# Antibody recognition of a bacterial GIY-YIG domain-containing protein

The target was a bacterial GIY-YIG domain-containing protein: MERGGCTYIMTNTFNNVYYIGVTSDLYSRVLEHKEKRYPTSFTSKYNCTKLVYFVFYPTIEEAIGDEKRLKKWNRDWKIKLIGDQNPKWIDLFDENL

The starting antibody Fv, numbered sequentially along each chain, was: VH: QVQLQESGPGLVKPSETLSLTCTVSGFSINSFLLHWVRQAPGKGLEWLGVIGNSGYTVYNTPFTSRLTISVDTSKNQFSLKLSSVTAADTAVYYCARSNISPISHWGQGTLVTVSS VL: EIVLTQSPDFQSVTPKEKVTITCRASQSVRSKLHWYQQKPDQSPKLLIKHASTLASGIPSRFSGSGSGTDFTLTINSLEAEDAATYYCQQSESYPWTFGQGTKLEIK

The predicted pose of the binder on its target:
Amino acid sequence: MERGGCTYIMTNTFNNVYYIGVTSDLYSRVLEHKEKRYPTSFTSKYNCTKLVYFVFYPTIEEAIGDEKRLKKWNRDWKIKLIGDQNPKWIDLFDENL
Amino acid sequence: QVQLQESGPGLVKPSETLSLTCTVSGFSINSFLLHWVRQAPGKGLEWLGVIGNSGYTVYNTPFTSRLTISVDTSKNQFSLKLSSVTAADTAVYYCARSNISPISHWGQGTLVTVSS
Amino acid sequence: EIVLTQSPDFQSVTPKEKVTITCRASQSVRSKLHWYQQKPDQSPKLLIKHASTLASGIPSRFSGSGSGTDFTLTINSLEAEDAATYYCQQSESYPWTFGQGTKLEIK
Repeated sequence: MERGGCTYIMTNTFNNVYYIGVTSDLYSRVLEHKEKRYPTSFTSKYNCTKLVYFVFYPTIEEAIGDEKRLKKWNRDWKIKLIGDQNPKWIDLFDENL
Repeated sequence: QVQLQESGPGLVKPSETLSLTCTVSGFSINSFLLHWVRQAPGKGLEWLGVIGNSGYTVYNTPFTSRLTISVDTSKNQFSLKLSSVTAADTAVYYCARSNISPISHWGQGTLVTVSS
Repeated sequence: EIVLTQSPDFQSVTPKEKVTITCRASQSVRSKLHWYQQKPDQSPKLLIKHASTLASGIPSRFSGSGSGTDFTLTINSLEAEDAATYYCQQSESYPWTFGQGTKLEIK
């Protein structure tokens, strides 16, 4: 059974604090971030409730590999990555996109 | 406004390759998952496969040897090629997209008839 | 692969009545079960996502429930335009799969 996986980036309203995550259920995971289900988590502490980047893989293992790679990237590389895919830095959770 | 539109020949001979193009507008093809789904006349929906925003593909098991899904980002298009077709491949073919949710946007569909 | 079995295959219904359609998965799909409506000669249209979340623009007479393997689509007061075929679809694992469909007709 292949669930697939997703590597994603959350940010705050000012686009200046980034959280990189991985999940097999992006919709549910982003909703958890938005509702601050885990109040001591990084995304809750820094109000990272905007989804600005995601990429899907056929397996969760591939997504974990990409997450680890992106976590080693510097800030400017992350900004360029996001801007290339989402130049308006809109919240990609909006289903009307 | 998000729009997907299938195009290609409506008639294909047995043993040949069925080739369709989906032209999209209102979104960047790089930001979404892009699917092909088909429906034989009078039958249910059958998921064929997906191309992800990293460029990888996943095909439904019966199609792994015959199906190719590819993207042309410069034209905002993605395509389906299904080789060695038979009458069983006669169907309406839909292109569709999803993001973090299930498929939410569909093309209007195009009928492809495989006639011997 | 995950097989989705809908019940019933077809149903003839009087307007304003409540309609219930079920979808059973061969293994757990968590809440990654979605419902589509397809009218004759039209593309499918998303009704319910993630088991119970109403899709944008869908009338509130539609609702969904369930998790794991057993799911239900409900139309609380059927209207004439609701005559269509309804499909469940799972996105828990590849390949993605659809149920066989439930056709609703107006009496």

All structures and binding outcomes described here were computed predictions, not laboratory measurements.

## The heavy-chain loops at the target's strand

Round 1 made heavy N30S/S31N in CDR-H1, where Asn30 grazed target Gln85 and Ser31 hydrogen-bonded to its backbone. The complex was predicted to form about as readily, so the starting design remained the parent sequence. Heavy Asn31 kept the bond and added packing against Gln85, apparently to little effect.

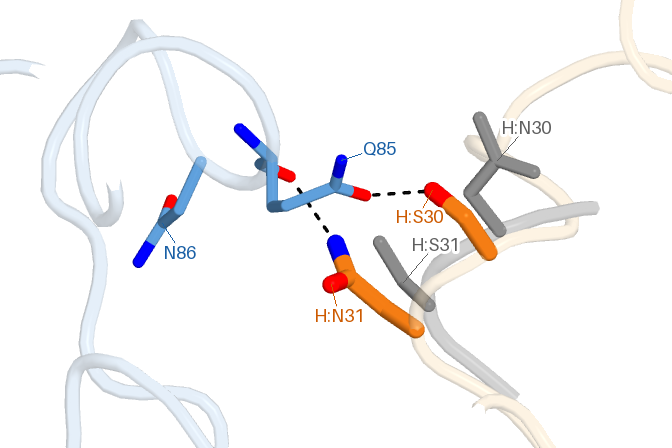
Heavy N30S/S31N near target Gln85 and Asn86, with old side chains gray, new ones orange and target residues blue. Only one of the repeated predictions is pictured each time, with dashes for its possible hydrogen bonds; the text follows the consensus of the predictions, so the two can differ.

Round 2 combined heavy N30S/G52L/S54N. In CDR-H2, Gly52 had no steady contact, while Ser54 bonded to the target's Phe56 backbone and touched its Tyr57. The substitutions seemed to favor complex formation in the model, and all three entered the parent sequence. Heavy Leu52 covered target Phe56, Tyr57 and Pro58, heavy Asn54 added target Val55, and heavy Ser30 lay free. Fuller burial of this hydrophobic strand probably explained the gain.

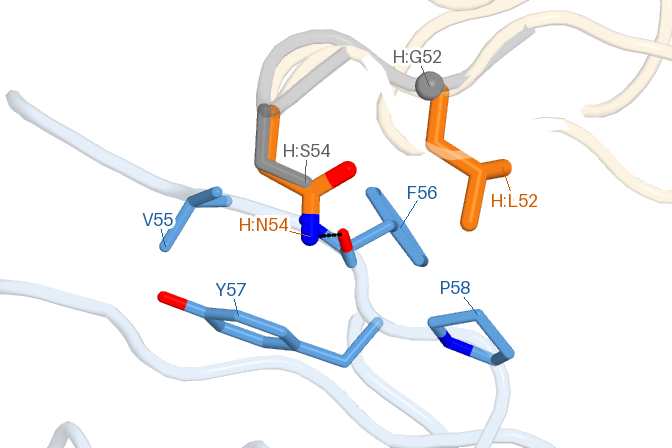
Heavy G52L/S54N beside target Val55, Phe56, Tyr57 and Pro58.

Round 3 tried heavy L33F/Y56F. Heavy Leu33 rested on target Phe56, and heavy Tyr56 on target Pro58 and Glu62. Predicted binding was much weaker, and the pair was dropped. Heavy Phe33 reached target Phe54, but heavy Phe56, lacking the hydroxyl, lost target Glu62. Heavy Leu52 also left target Tyr57 and Pro58, suggesting that the added ring crowded the fit.

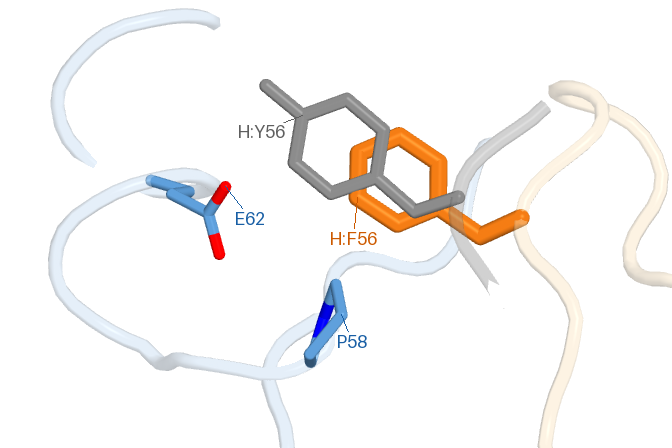
Heavy Y56F beside target Pro58 and Glu62.

Round 4 joined heavy N53Y/R97W to light K32H. Heavy Asn53 bonded to the backbone of target Phe54 and Phe56, heavy Arg97 grazed target Glu95, and light Lys32 engaged target Ser24 and Asp25. The complex was expected to form far less readily. The pose shifted: heavy Tyr53 lost the Phe56 bond, heavy Trp97 found no steady partner, and light His32 bonded to Asp25 instead of Ser24. Tyrosine may have been too bulky for the strand edge.

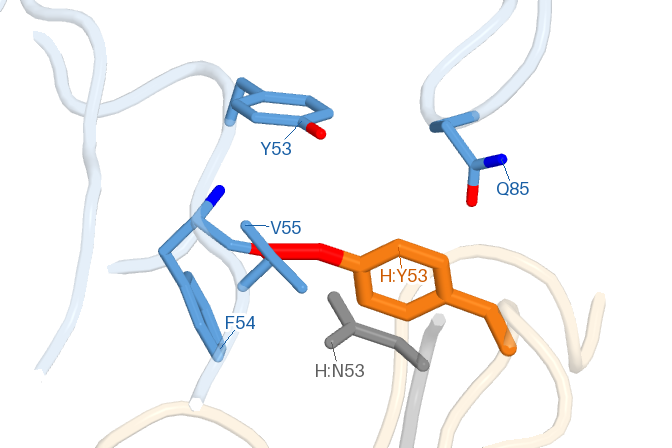
Heavy N53Y near target Phe54, Val55 and Gln85, with the old binder laid onto the new pose.

Round 5 paired heavy N53Q, on that same strand edge, with light R30S. Light Arg30 hydrogen-bonded to target Ser24, close to the like-charged target Arg3. The pair appeared to disfavor the modelled complex. Heavy Gln53 kept the strand bonds, whereas light Ser30 lost contact, so the Ser24 bonds may have mattered more than relief from repulsion.

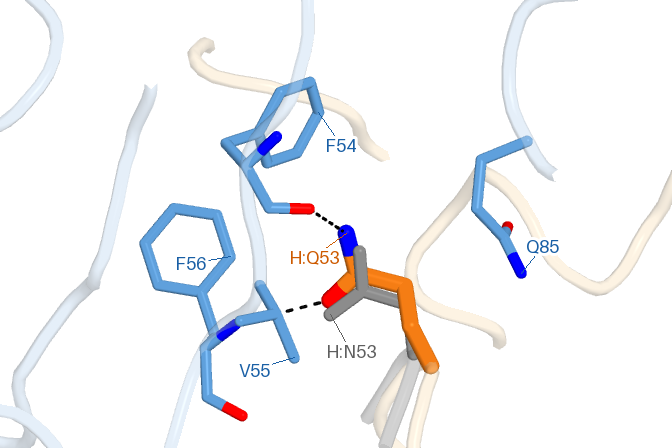
Heavy N53Q beside target Phe54, Val55 and Phe56.

Round 6 made heavy S31N/L52S with light R30S, changing residues that met target Gln85, the Phe56–Pro58 stretch and Ser24, respectively. Binding was predicted to be much weaker. Heavy Asn31 added target Leu92, but heavy Ser52 reached only target Phe56, heavy Asn54 lost its backbone bond, and light Ser30 disengaged. The small serines probably loosened the grip of both chains.

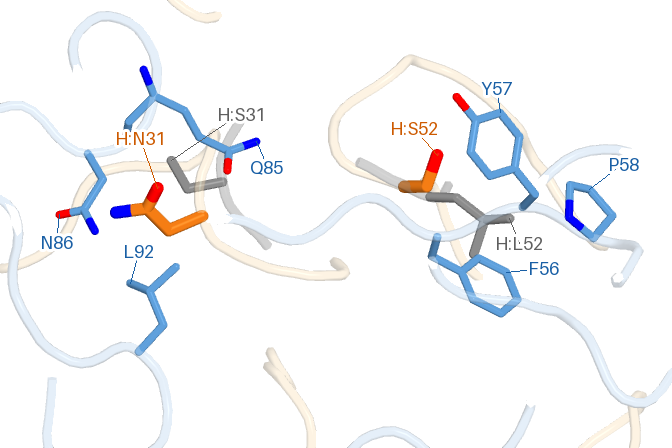
Heavy S31N/L52S near target Phe56, Tyr57, Pro58, Gln85 and Leu92.

## CDR-H3 and the hydrophobic patch

Round 7 introduced heavy I100L and light E92Q. Heavy Ile100 nestled among target Leu26, Tyr27, Val30 and Phe93, and light Glu92 formed a salt bridge with target Arg3. The complex was predicted to form far less readily. Heavy Leu100 stayed in the patch, trading target Val30 for Phe54, while light Gln92 only brushed Arg3. The lost charge pair was a plausible cause, though leucine's different branching could have contributed.

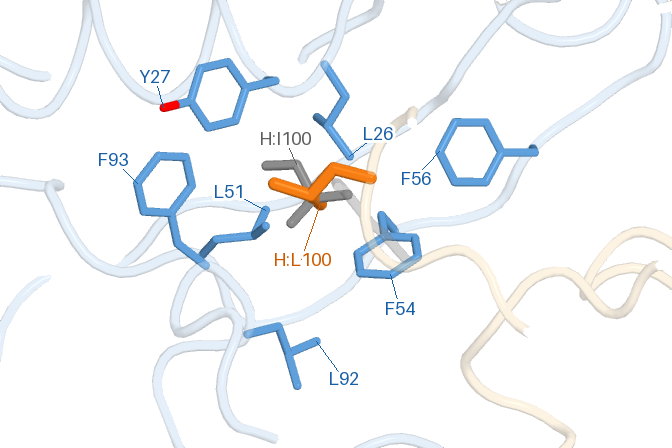
Heavy I100L among target Leu26, Tyr27, Phe54 and Phe93.

Round 8, heavy N53E/I100D, placed acids at the strand edge and in the hydrophobic patch. In the model, this strongly disfavored complex formation. Heavy Glu53 exchanged its bond to target Phe54 for one to Gln85, and heavy Asp100 lay near target Asp25. Burying a carboxylate among nonpolar groups, beside another acid, was probably costly.

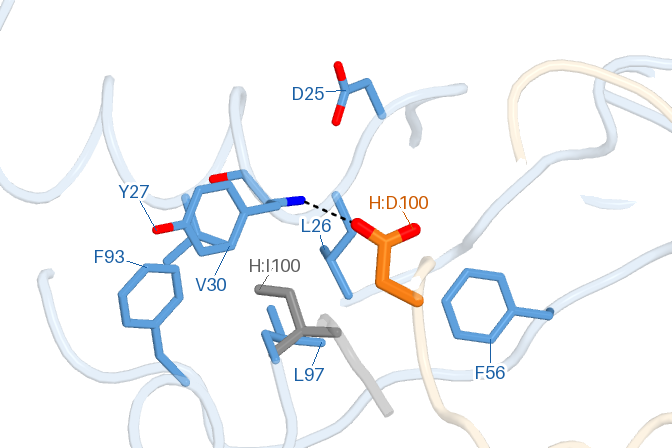
Heavy I100D near target Asp25, Leu26, Tyr27 and Phe93.

## CDR-H1 and CDR-L1

Round 9 tested heavy L33I, over target Phe56, with light R30S, at target Ser24. Binding was expected to be weaker. Heavy Ile33 still touched Phe56, but light Ser30 made no steady contact and heavy Ile100 slipped off target Tyr27. Loss of the Ser24 bonds again offered a likely explanation.

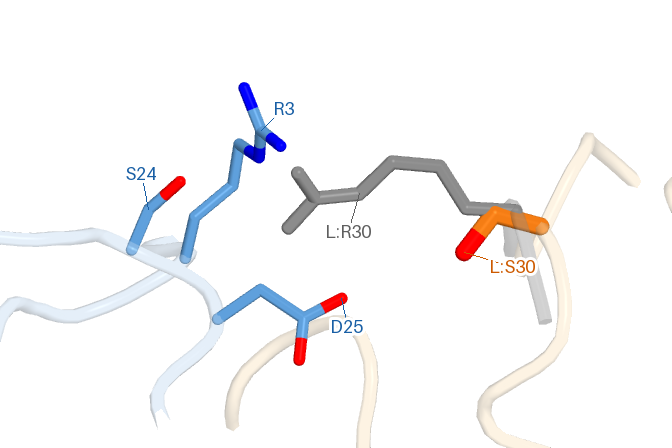
Light R30S beside target Arg3, Ser24 and Asp25.

Round 10 made heavy S31N/L34F. Heavy Ser31 bonded to the target's Gln85 backbone, and heavy Leu34 had no steady target contact. The complex was predicted to form more readily, and both substitutions joined those of round 2 in the parent sequence. Heavy Asn31 now lay against target Leu92, with heavy Ser30 supplying the Gln85 bond, while heavy Phe34 stayed off the target. Since S31N had brought no gain alongside N30S in round 1, Phe34 may have adjusted the loop from within, but the contacts left this unsettled.

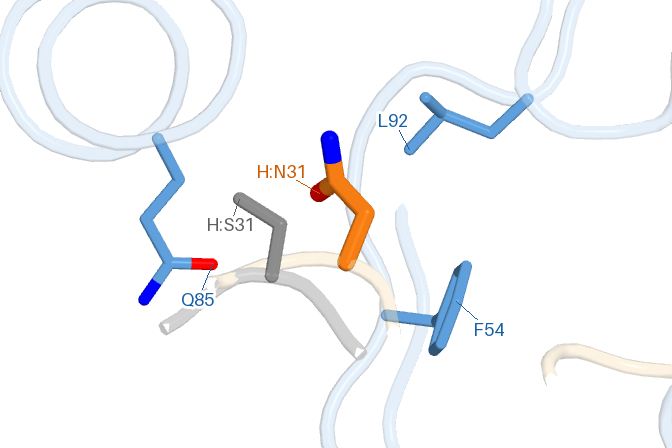
Heavy S31N near target Phe54, Gln85 and Leu92.

## The surface around target Tyr27

Round 11 combined heavy I100Y/H105F with light H50I. In this parent sequence, heavy Ile100 contacted target Leu26, Tyr27, Leu51, Phe54 and Phe93; heavy His105 grazed target Leu97, and light His50 leaned on Tyr27. The set seemed to disfavor the predicted complex. The histidine replacements kept similar contacts, but heavy Tyr100 gave up Leu51 and Phe54 for backbone bonds to target Asp94 and Glu95. Those polar contacts apparently did not repay the lost packing.

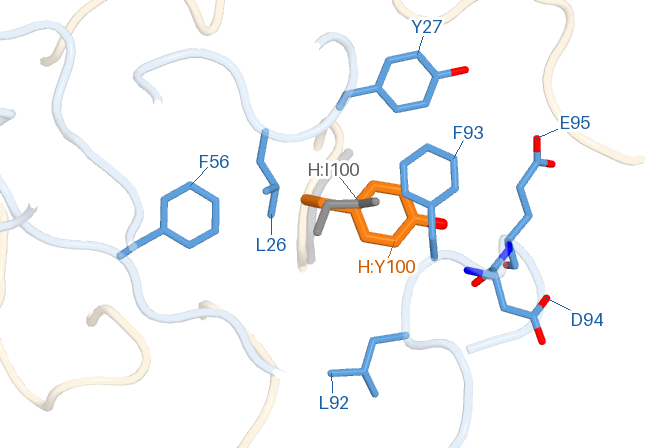
Heavy I100Y among target Leu26, Tyr27, Phe93, Asp94 and Glu95.

Round 12 tried heavy L33V/I100W with light P95D, at residues touching target Phe56, the hydrophobic patch and Met1, respectively. Computed binding was weaker. Heavy Val33 retained Phe56, heavy Trp100 gained target Leu92 but lost Leu26 and Leu51, and light Asp95 released Met1. The broad indole probably fitted the patch less well than isoleucine.

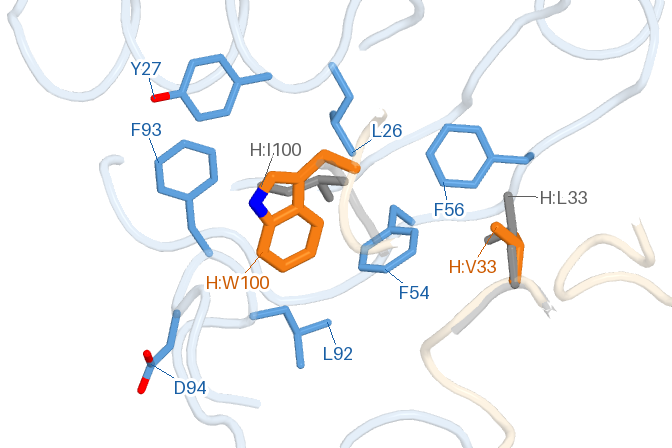
Heavy L33V/I100W near target Leu26, Tyr27, Phe54, Phe56 and Phe93.

Round 13 brought together heavy N54F and light K32A/H50L. Heavy Asn54 held the target strand from Val55 to Tyr57, light Lys32 met target Ser24 and Asp25, and light His50 met target Tyr27. The complex was expected to form far less readily. Light Leu50 kept Tyr27, but heavy Phe54 retained only Val55 and light Ala32 lost contact. Sacrificing backbone hydrogen bonds at both sites probably accounted for the decline.

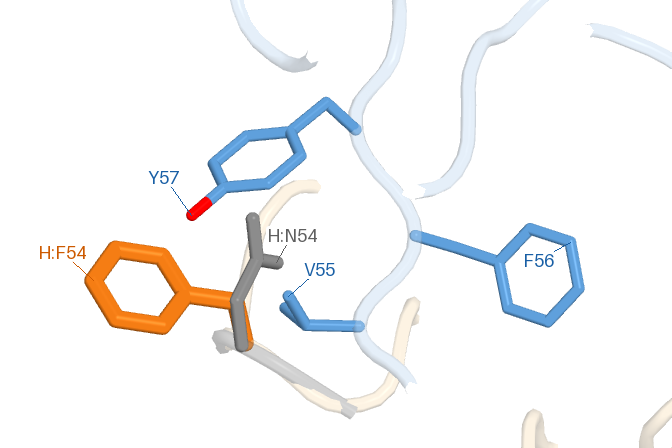
Heavy N54F beside target Val55, Phe56 and Tyr57.

## The polar rim

Round 14 made heavy S30K with light R30L/Y94F. Heavy Ser30 bonded to target Gln85, light Arg30 to target Ser24, and light Tyr94 to target Glu2 while touching Gly4. The substitutions appeared to disfavor complex formation in the model. Heavy Lys30 added a bond to target Asp84, but light Leu30 disengaged, and light Phe94 kept only its main-chain bond. The light-chain losses probably dominated.

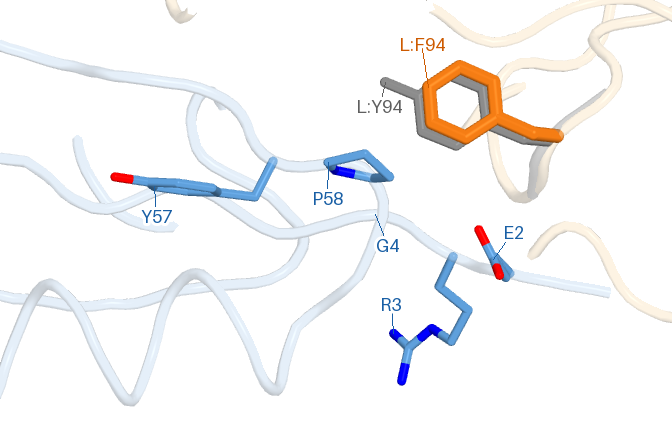
Light Y94F near target Glu2, Arg3 and Gly4.

Round 15 paired heavy S30Q, at the bond to target Gln85, with light K49N, at a framework salt bridge to target Glu95. Predicted binding was little different, and the parent sequence stood. Heavy Gln30 only skimmed target Asp84 and Gln85, while light Asn49 bonded to target Tyr27 and light His50 to target Asp25. The new bonds may have offset the losses.

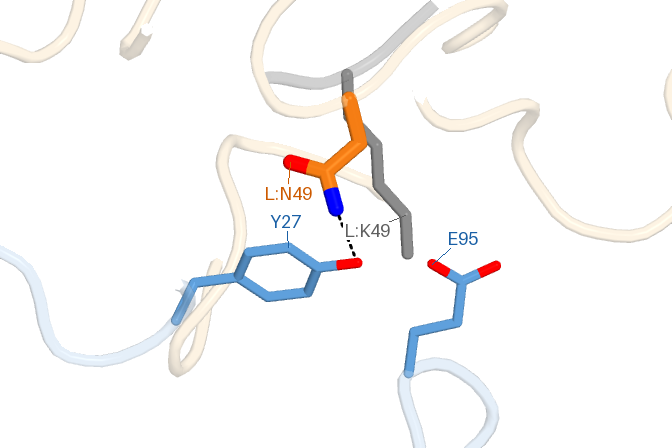
Light K49N near target Tyr27 and Glu95.

## CDR-H2 and the surface around target Pro58

Round 16 combined heavy L33F/V58R with light R30S, at residues contacting target Phe56, Pro58 and Ser24, respectively. The complex was predicted to form far less readily. Heavy Phe33 added target Phe54, but heavy Arg58 left Pro58 and light Ser30 lost Ser24. As in round 3, heavy Leu52 came away from target Tyr57 and Pro58, again suggesting crowding by the ring.

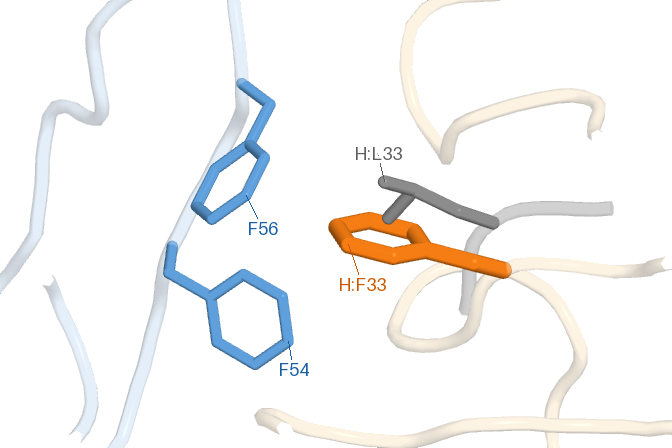
Heavy L33F beside target Phe54 and Phe56.

Round 17 made heavy L52G/N53Q, replacing the leucine over target Phe56–Pro58 and the asparagine bonded to the strand backbone. The pair seemed to disfavor the modelled complex. Heavy Gly52 scarcely reached Phe56, and heavy Gln53 merely brushed target Gln85. Because glutamine had kept the strand bonds in round 5, the leucine probably helped hold its neighbor in place.

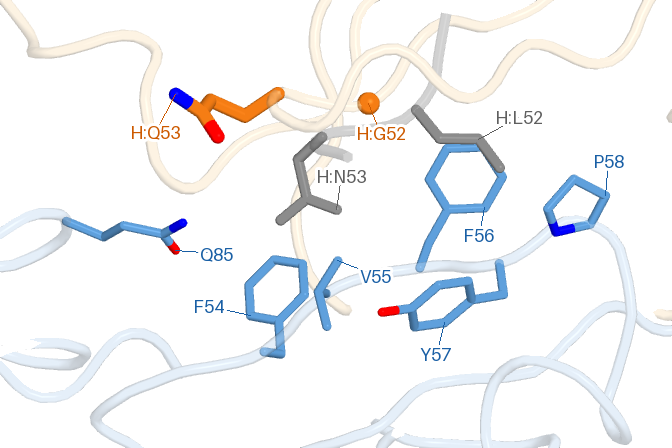
Heavy L52G/N53Q near target Phe54 through Pro58 and Gln85.

## The interface as a whole

The best design came from round 10 and carried heavy N30S/S31N/L34F/G52L/S54N. It was predicted to bind far better than the start, through a confidently modelled interface.

Its sequence was: VH: QVQLQESGPGLVKPSETLSLTCTVSGFSISNFLFHWVRQAPGKGLEWLGVILNNGYTVYNTPFTSRLTISVDTSKNQFSLKLSSVTAADTAVYYCARSNISPISHWGQGTLVTVSS VL: EIVLTQSPDFQSVTPKEKVTITCRASQSVRSKLHWYQQKPDQSPKLLIKHASTLASGIPSRFSGSGSGTDFTLTINSLEAEDAATYYCQQSESYPWTFGQGTKLEIK

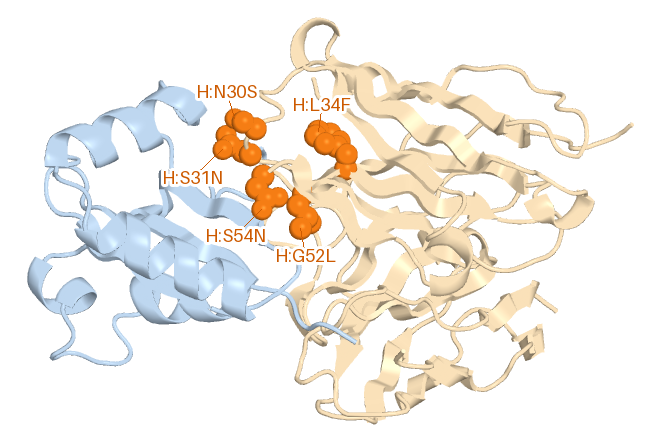
The final complex, with the target pale blue, the binder pale orange and side chains that differ from the start as orange spheres.

Along the target's Phe54–Pro58 stretch, the predictions favored leucines at heavy 33 and 52, backbone-bonding asparagines at heavy 53 and 54, and heavy Tyr56 and Val58 against the proline. In the patch around target Leu26, Tyr27 and Phe93, they favored a compact, branched isoleucine at heavy 100. Heavy Asn31 and Phe34 were preferred as a pair. On the light chain, the preferred partners were long hydrogen-bond donors, Arg30 and Lys32, for target Ser24, and an acid, Glu92, for target Arg3.

Heavy 30 and light 49 appeared more tolerant. Predicted binding fell in designs with an aromatic ring at heavy 33, 53, 54 or 100, an acid in the hydrophobic patch, a small residue at heavy 52, or a replacement for light Arg30. Because substitutions always came in groups, each single-position preference remains an inference.